# Substitutions in a minibinder for a Mycolicibacterium barrel-like protein

The target is an allene oxide cyclase barrel-like domain-containing protein from Mycolicibacterium phocaicum.

Target sequence: MSTTPGRPAWTSGLPGPGDQFIFSGDVFDRQGGTKLGRTAGQCTTLSGNATSGDVSCTETFILDGGQISVQTLADRAAVFSKGETVPMSIVGGSGKYSKARGDGTVQVPPEVPNQTDANFVLNVLTN

Starting binder: DVERIRLHFYLPRSSFIFQSPRTPITAEIKYDRDDDDDDDDWVEATVTIRHGDRESKKTLKVNKKDAPPPFFLPDDDGDVVFFFFDFRRR

Predicted complex (target, then binder):
């Protein structure tokens, strides 16, 4: 047992199936760089318990000229605790991205504790 | 042909909501990091927690290294990372 004293009782058993993490903010070409657009998304825990489980995540990027949407099913700890690079599918888009398909990755950097930065690489098939 | 697009979600202006229908509880953190002041290392966080019929809301400035994680993420030991430590004594 490696629990920290003083943890509020209401955190017991969280997260678990059905619990949802919702996020939104701006996206940039690099940390501290030029704003490219905005994004919002969610991850829902589908299985497991507070220490292990799968999440289903969806996210849409609002960029100049159109939108791109991605999704993944991933190990929650791999993404949010261990900072592993996790694959994603490009499932569609709008505007100039109306035929978007392909794959990508996301990484929540493990070296930035208490921050929720995320780095995405999208490989978008054209035509 | 493949177009490669790199996107960095960086917390200058972001919000996070955790919801659990089972408890129920909702916790929201909104970070204001438009001040990319390299000399300050401080961010403003507005935190709202709803648990049952109760709501609490608090705005504070925290050092970037001490900013709470965005909810209940397990660490390398498998422990759930504590969302708010403002209840800690001493």

Every structure and outcome here is a computed prediction, and none has been confirmed by experiment.

## I17L+S20Q

What happens to binding in the I17L+S20Q variant? It likely drops sharply, so the starting design remains the parent, the best design so far. The binder's I17 pairs its backbone with target I22 and rests against it, while its S20 hydrogen-bonds to target D19. The variant cannot be placed reliably on the target, and either substitution could be responsible.

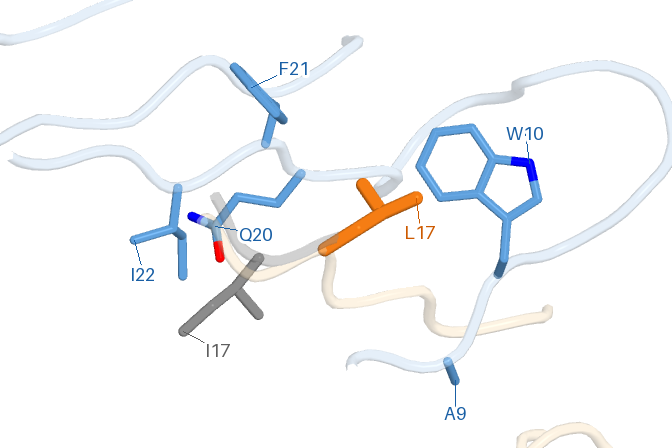
I17L near target Q20, F21 and I22, with the old side chain gray, the new one orange and target residues blue. Only one of the repeated predictions is pictured each time, with dashes for its possible hydrogen bonds; only those that persist from model to model count as bonds in the text.

## F16M+I17Q

Is F16M+I17Q harmful or helpful? Neither, the prediction suggests, and the parent stays. Binder F16 lies against target F21, F23 and T116, whereas methionine only grazes I22 and F23. Q17 keeps the backbone bond to target I22, and binder Q19 takes over the side-chain contact, which may offset the losses.

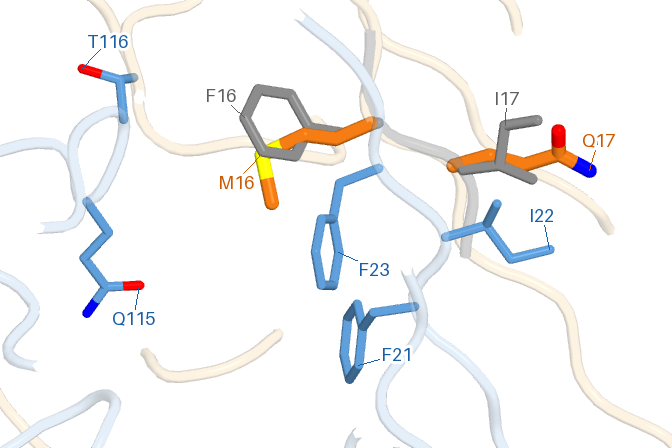
F16M+I17Q beside target F21, I22, F23 and T116.

## R4Y+V80W

Does R4Y+V80W reduce the binder's predicted affinity? No, it leaves it about level, and the parent is kept. Tyrosine gives up arginine's hydrogen bond to target N123 and its contact with V121, but leans on N123 instead. W80 loses valine's contact with target A50. Neither original side chain seems essential.

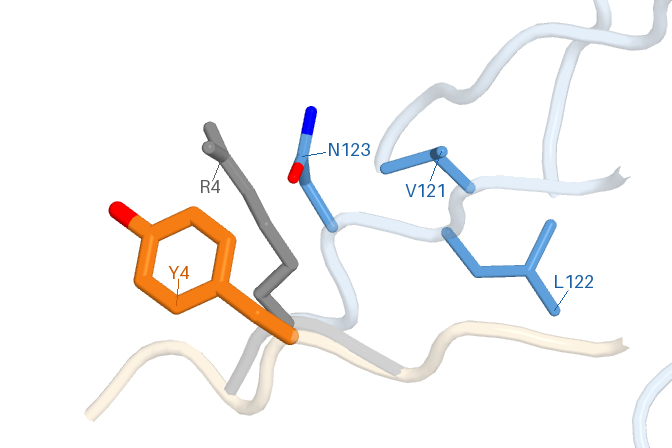
R4Y beside target V121, L122 and N123.

## P70Y

Is P70Y harmful or helpful to the modelled complex? It is roughly neutral and is not carried forward. The binder's loop proline touches target F21 and T116, while tyrosine finds no lasting partner. A new backbone bond between binder Y10 and target D26 may compensate.

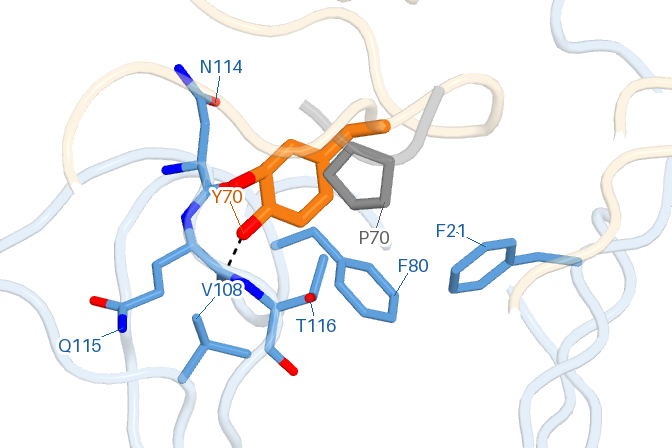
P70Y near target F21, Q115 and T116.

## I25P

Does I25P improve, impair or maintain binding? It likely impairs it severely, and is discarded. The binder's I25 sits in a loop against target W10, and with proline no dependable binding pose emerges. Proline's short ring may cover the tryptophan poorly, or its rigid backbone may distort the loop.

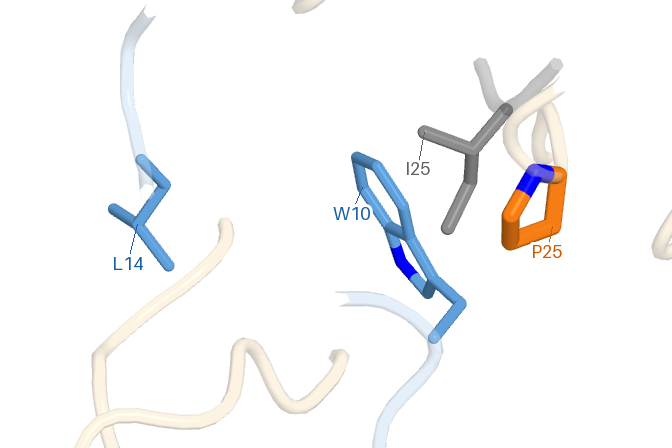
I25P near target W10 and L14.

## S20R+F82L

Which binds more strongly, S20R+F82L or the parent? The parent is predicted to, by a wide margin. The variant replaces the binder serine bonded to target D19 and shrinks a side chain that meets target R7 and T11. Arginine might seem a natural partner for aspartate, but the complex becomes too uncertain to trace either substitution's effect.

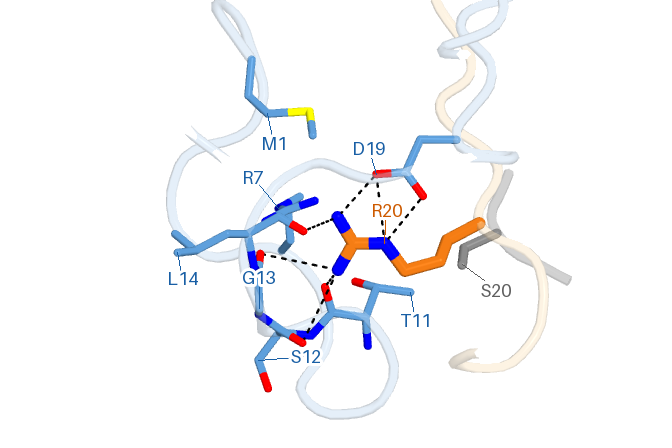
S20R near target G13, L14 and D19.

## F16R

What happens to binding with F16R? It likely falls steeply, and the parent stands. With no convincing pose, the explanation must come from the old contacts, target F21, F23 and T116. Methionine was tolerated here alongside I17Q, so the trouble is probably a charge on a greasy patch, more than the missing ring.

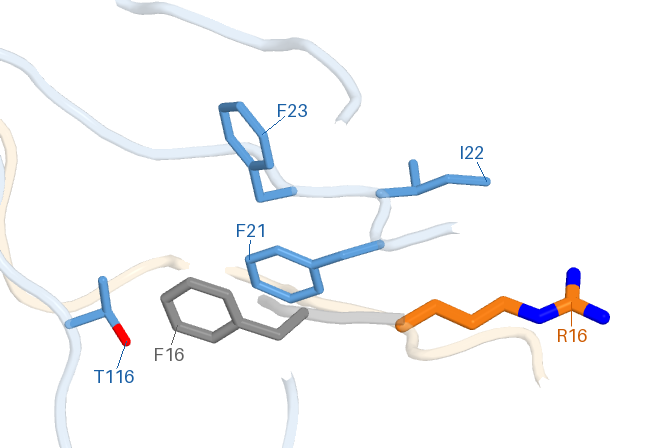
F16R beside target F21, F23 and T116.

## F18M+H51F

Is F18M+H51F harmful or helpful? Very harmful in the prediction, so it is dropped. Binder F18 nestles against target L14, P15 and D19, while binder H51 only brushes target W10. Losing the ring at 18 is a plausible cause, but the variant's placement is unresolved and H51F could contribute.

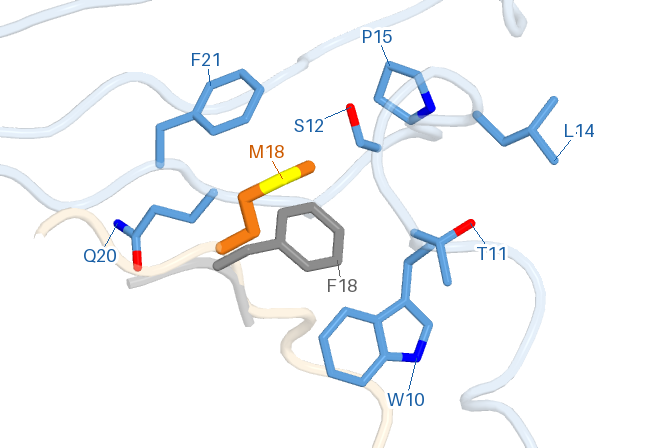
F18M near target L14, P15 and F21.

## Y10H+S20N

Does Y10H+S20N reduce predicted affinity? Yes, and the parent is retained. Histidine offers less surface than the binder's Y10, which spans target F28, Q31 and D117, though no trustworthy pose shows the consequences. Every replacement of binder S20 has fared badly, hinting that its small hydroxyl suits target D19, but each came with a second substitution.

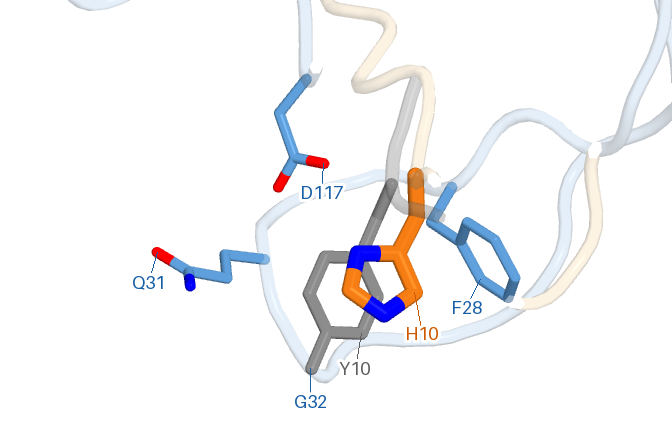
Y10H near target F28, Q31 and D117.

## E3K+F18Y

Is E3K+F18Y harmful or helpful to the complex? Helpful, by prediction, and it becomes the parent. Y18 keeps a ring against target L14 and adds a hydrogen bond to D19, a good use for tyrosine's hydroxyl.

The pose also shifts, with the start of the binder's first strand sliding by two residues. Position 3 now pairs with target T126 instead of V124, binder I5 takes over V124, and binder R6 bonds to target N123. The gain could come from either substitution or both.

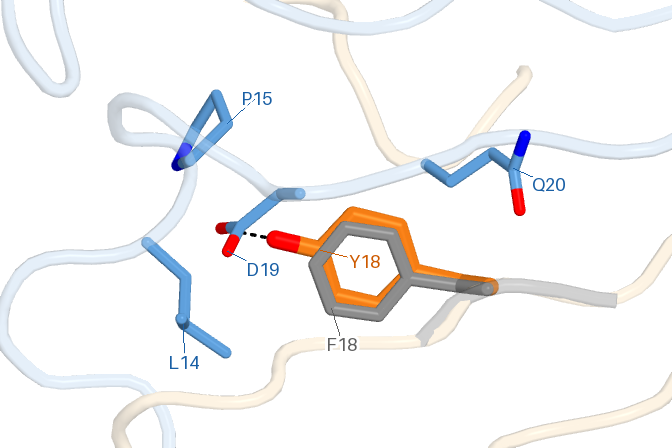
F18Y beside target L14, P15 and D19.

## F72V+L73R

Does F72V+L73R improve, impair or maintain binding? It likely impairs it, and the parent is unchanged. Binder F72 now reaches target F21, R76 and F80, contacts that the smaller valine loses. R73 replaces a leucine that skims target S81 and brings a positive charge near target R7. Lost packing and repulsion may both matter.

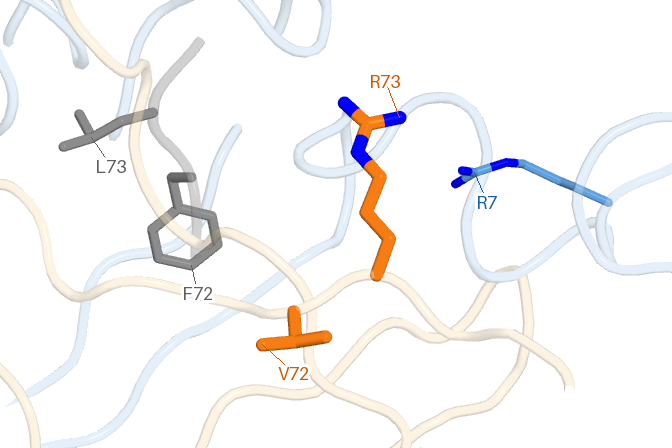
L73R+F72V near target R7, with the old binder laid onto the new pose.

## Y10W+P12D

Which binds more strongly, Y10W+P12D or the parent? The variant appears stronger in the prediction and becomes the new parent. The binder's tryptophan keeps the backbone bond to target F28 and the contacts with R30, Q31 and D117, and its broader ring reaches P109 and N119.

Binder D12 still touches target F28 and adds a backbone bond to D26, plausibly because it has the amide hydrogen that proline lacks. Its charge sits unfavorably near target D117, however, and the two substitutions' contributions cannot be separated.

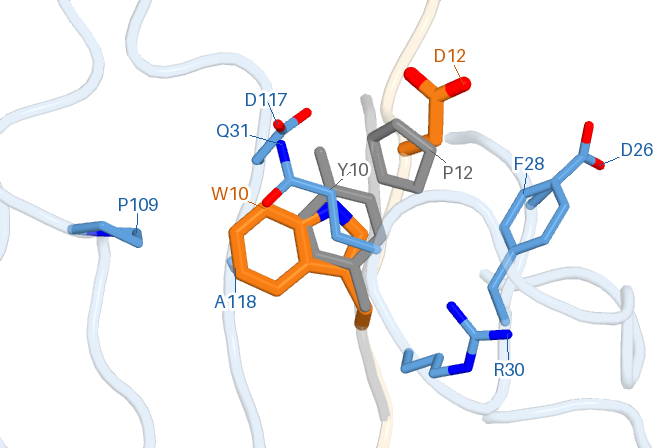
Y10W+P12D among target D26, F28, R30, Q31, P109 and D117.

## S15R

What happens to binding with S15R? It likely goes up, and this variant takes over as parent. Both side chains leave the backbone bond to target S24 intact, so local contacts do not explain the gain. The additions lie elsewhere: binder R22 bonds to the backbone of target G16, binder A27 meets target W10, and binder G78 bonds to target S81.

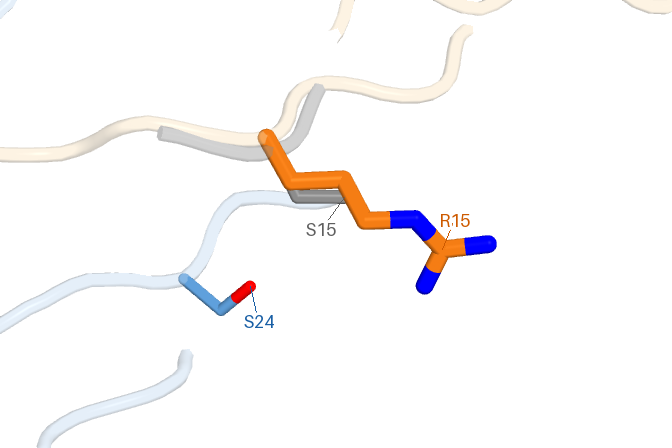
S15R beside target S24.

## D1E

Is D1E harmful or helpful? Apparently neither, in the model, so the parent stays. Both acidic side chains make only glancing contact with target T126 and N127. Since the strand slid, the binder's first residue seems too peripheral for extra length to matter.

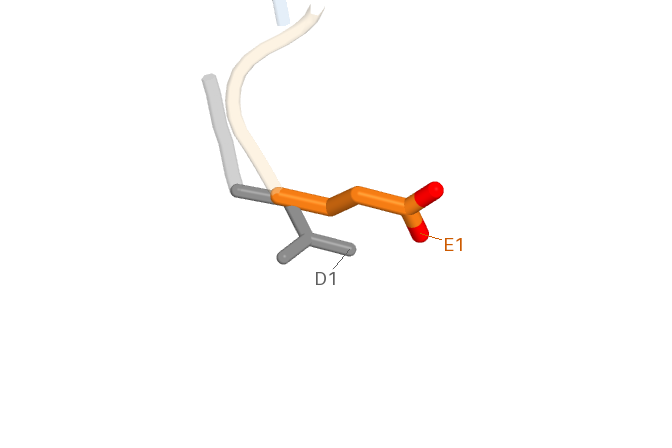
D1E, with no target residue close enough to be drawn.

## R22L+K58R

Does R22L+K58R reduce predicted affinity? Yes, and it is set aside. Binder R22 forms a salt bridge with target D19 and hydrogen bonds to the backbone of G16 and P17. Leucine can do neither, and the pose shifts. Binder position 58 has no persistent target contact either way, making R22L the likelier cause, though it is not tested alone.

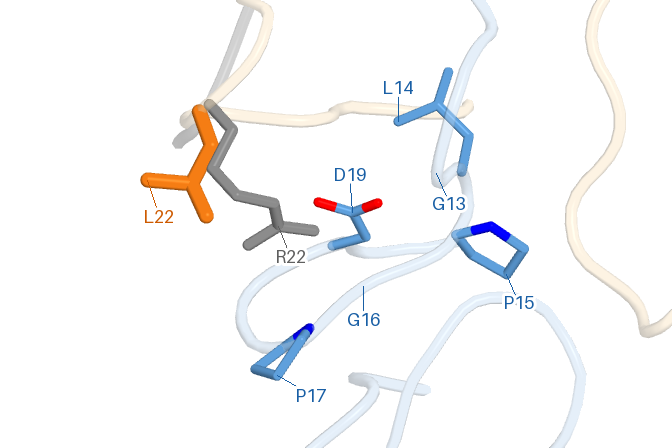
R22L near target G16, P17 and D19.

## L7F+L73Y

Is L7F+L73Y harmful or helpful to the modelled complex? It is roughly neutral, and the parent is kept. Binder F7 retains leucine's contacts with target L122 and V124 and extends to I68 and Y97, while Y73 merely grazes target P8. The added packing may be offset by losses elsewhere, including binder F72's contact with target F80.

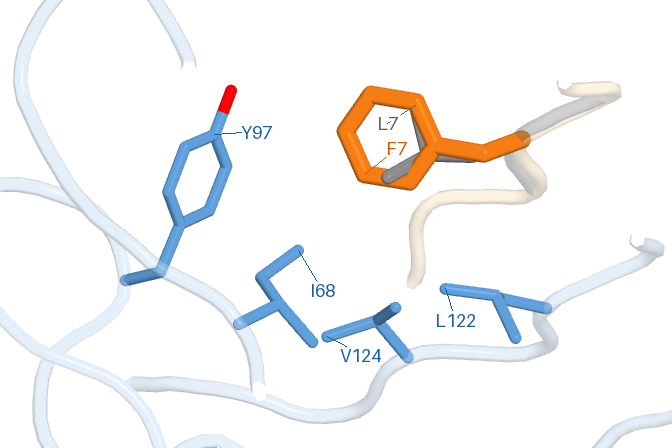
L7F among target I68, Y97, L122 and V124.

## P21N

Does P21N improve, impair or maintain binding? It likely impairs it, and is not adopted. The binder's proline rests on target G18, whereas asparagine only skirts D19. Next door, binder R22 trades its bonds to target G16 and P17 for one to G13, and binder Q19 loses a bond to target Q20. Proline probably holds this loop in position.

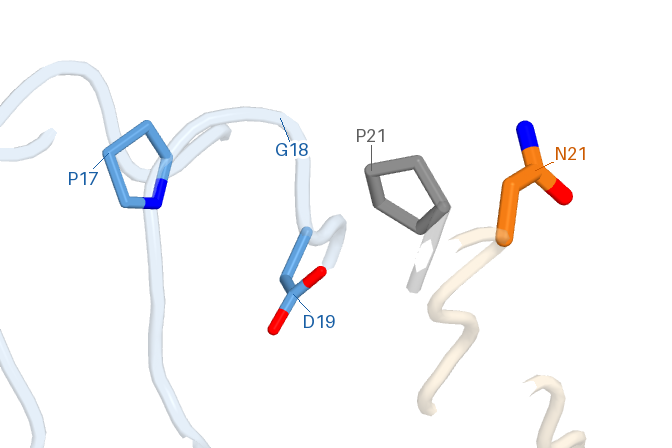
P21N near target P17, G18 and D19.

## What this target wants from a binder

The best design carries E3K+F18Y+Y10W+P12D+S15R. It is predicted to bind far better than the start, with a confidently modelled interface.

Its sequence is: DVKRIRLHFWLDRSRFIYQSPRTPITAEIKYDRDDDDDDDDWVEATVTIRHGDRESKKTLKVNKKDAPPPFFLPDDDGDVVFFFFDFRRR

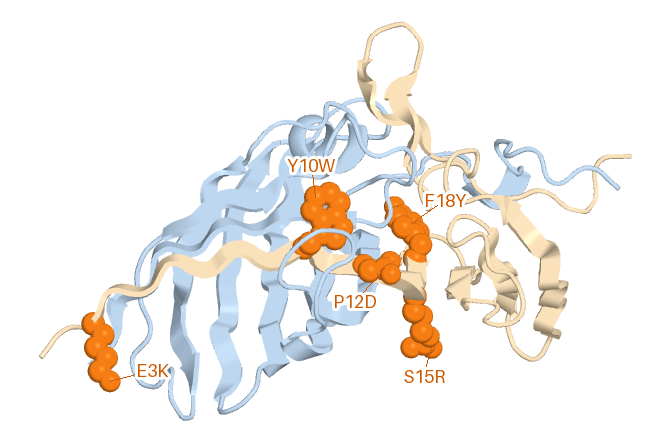
The whole final complex, with the target pale blue, the binder pale orange and the side chains that differ from the start as orange spheres.

The predictions favor a long binder strand, positions 3 to 19, that pairs its backbone with target strands around Q20 to F28 and T116 to T126. Along it, hydrophobic binder residues F9 and L11 cover target V27 and F61, and F16 covers target F21 and F23. The favored design has large aromatics with polar groups at binder positions 10 and 18, near target D117 and D19 respectively. It also has a backbone donor at 12 and arginine at 15, though the latter's benefit is unexplained.

Around target G16 to D19, the predictions favor the binder's small hydrogen-bonding S20, rigid P21 and positive R22. Further nonpolar contact comes from binder I25 against target W10 and binder F72 against target F21 and F80.

The clearest things to avoid are arginine at binder position 16, proline at 25 and asparagine at 21. Paired substitutions also caution against enlarging S20, removing the charge at 22, losing the rings at 18, 72 or 82, and placing a positive charge near target R7.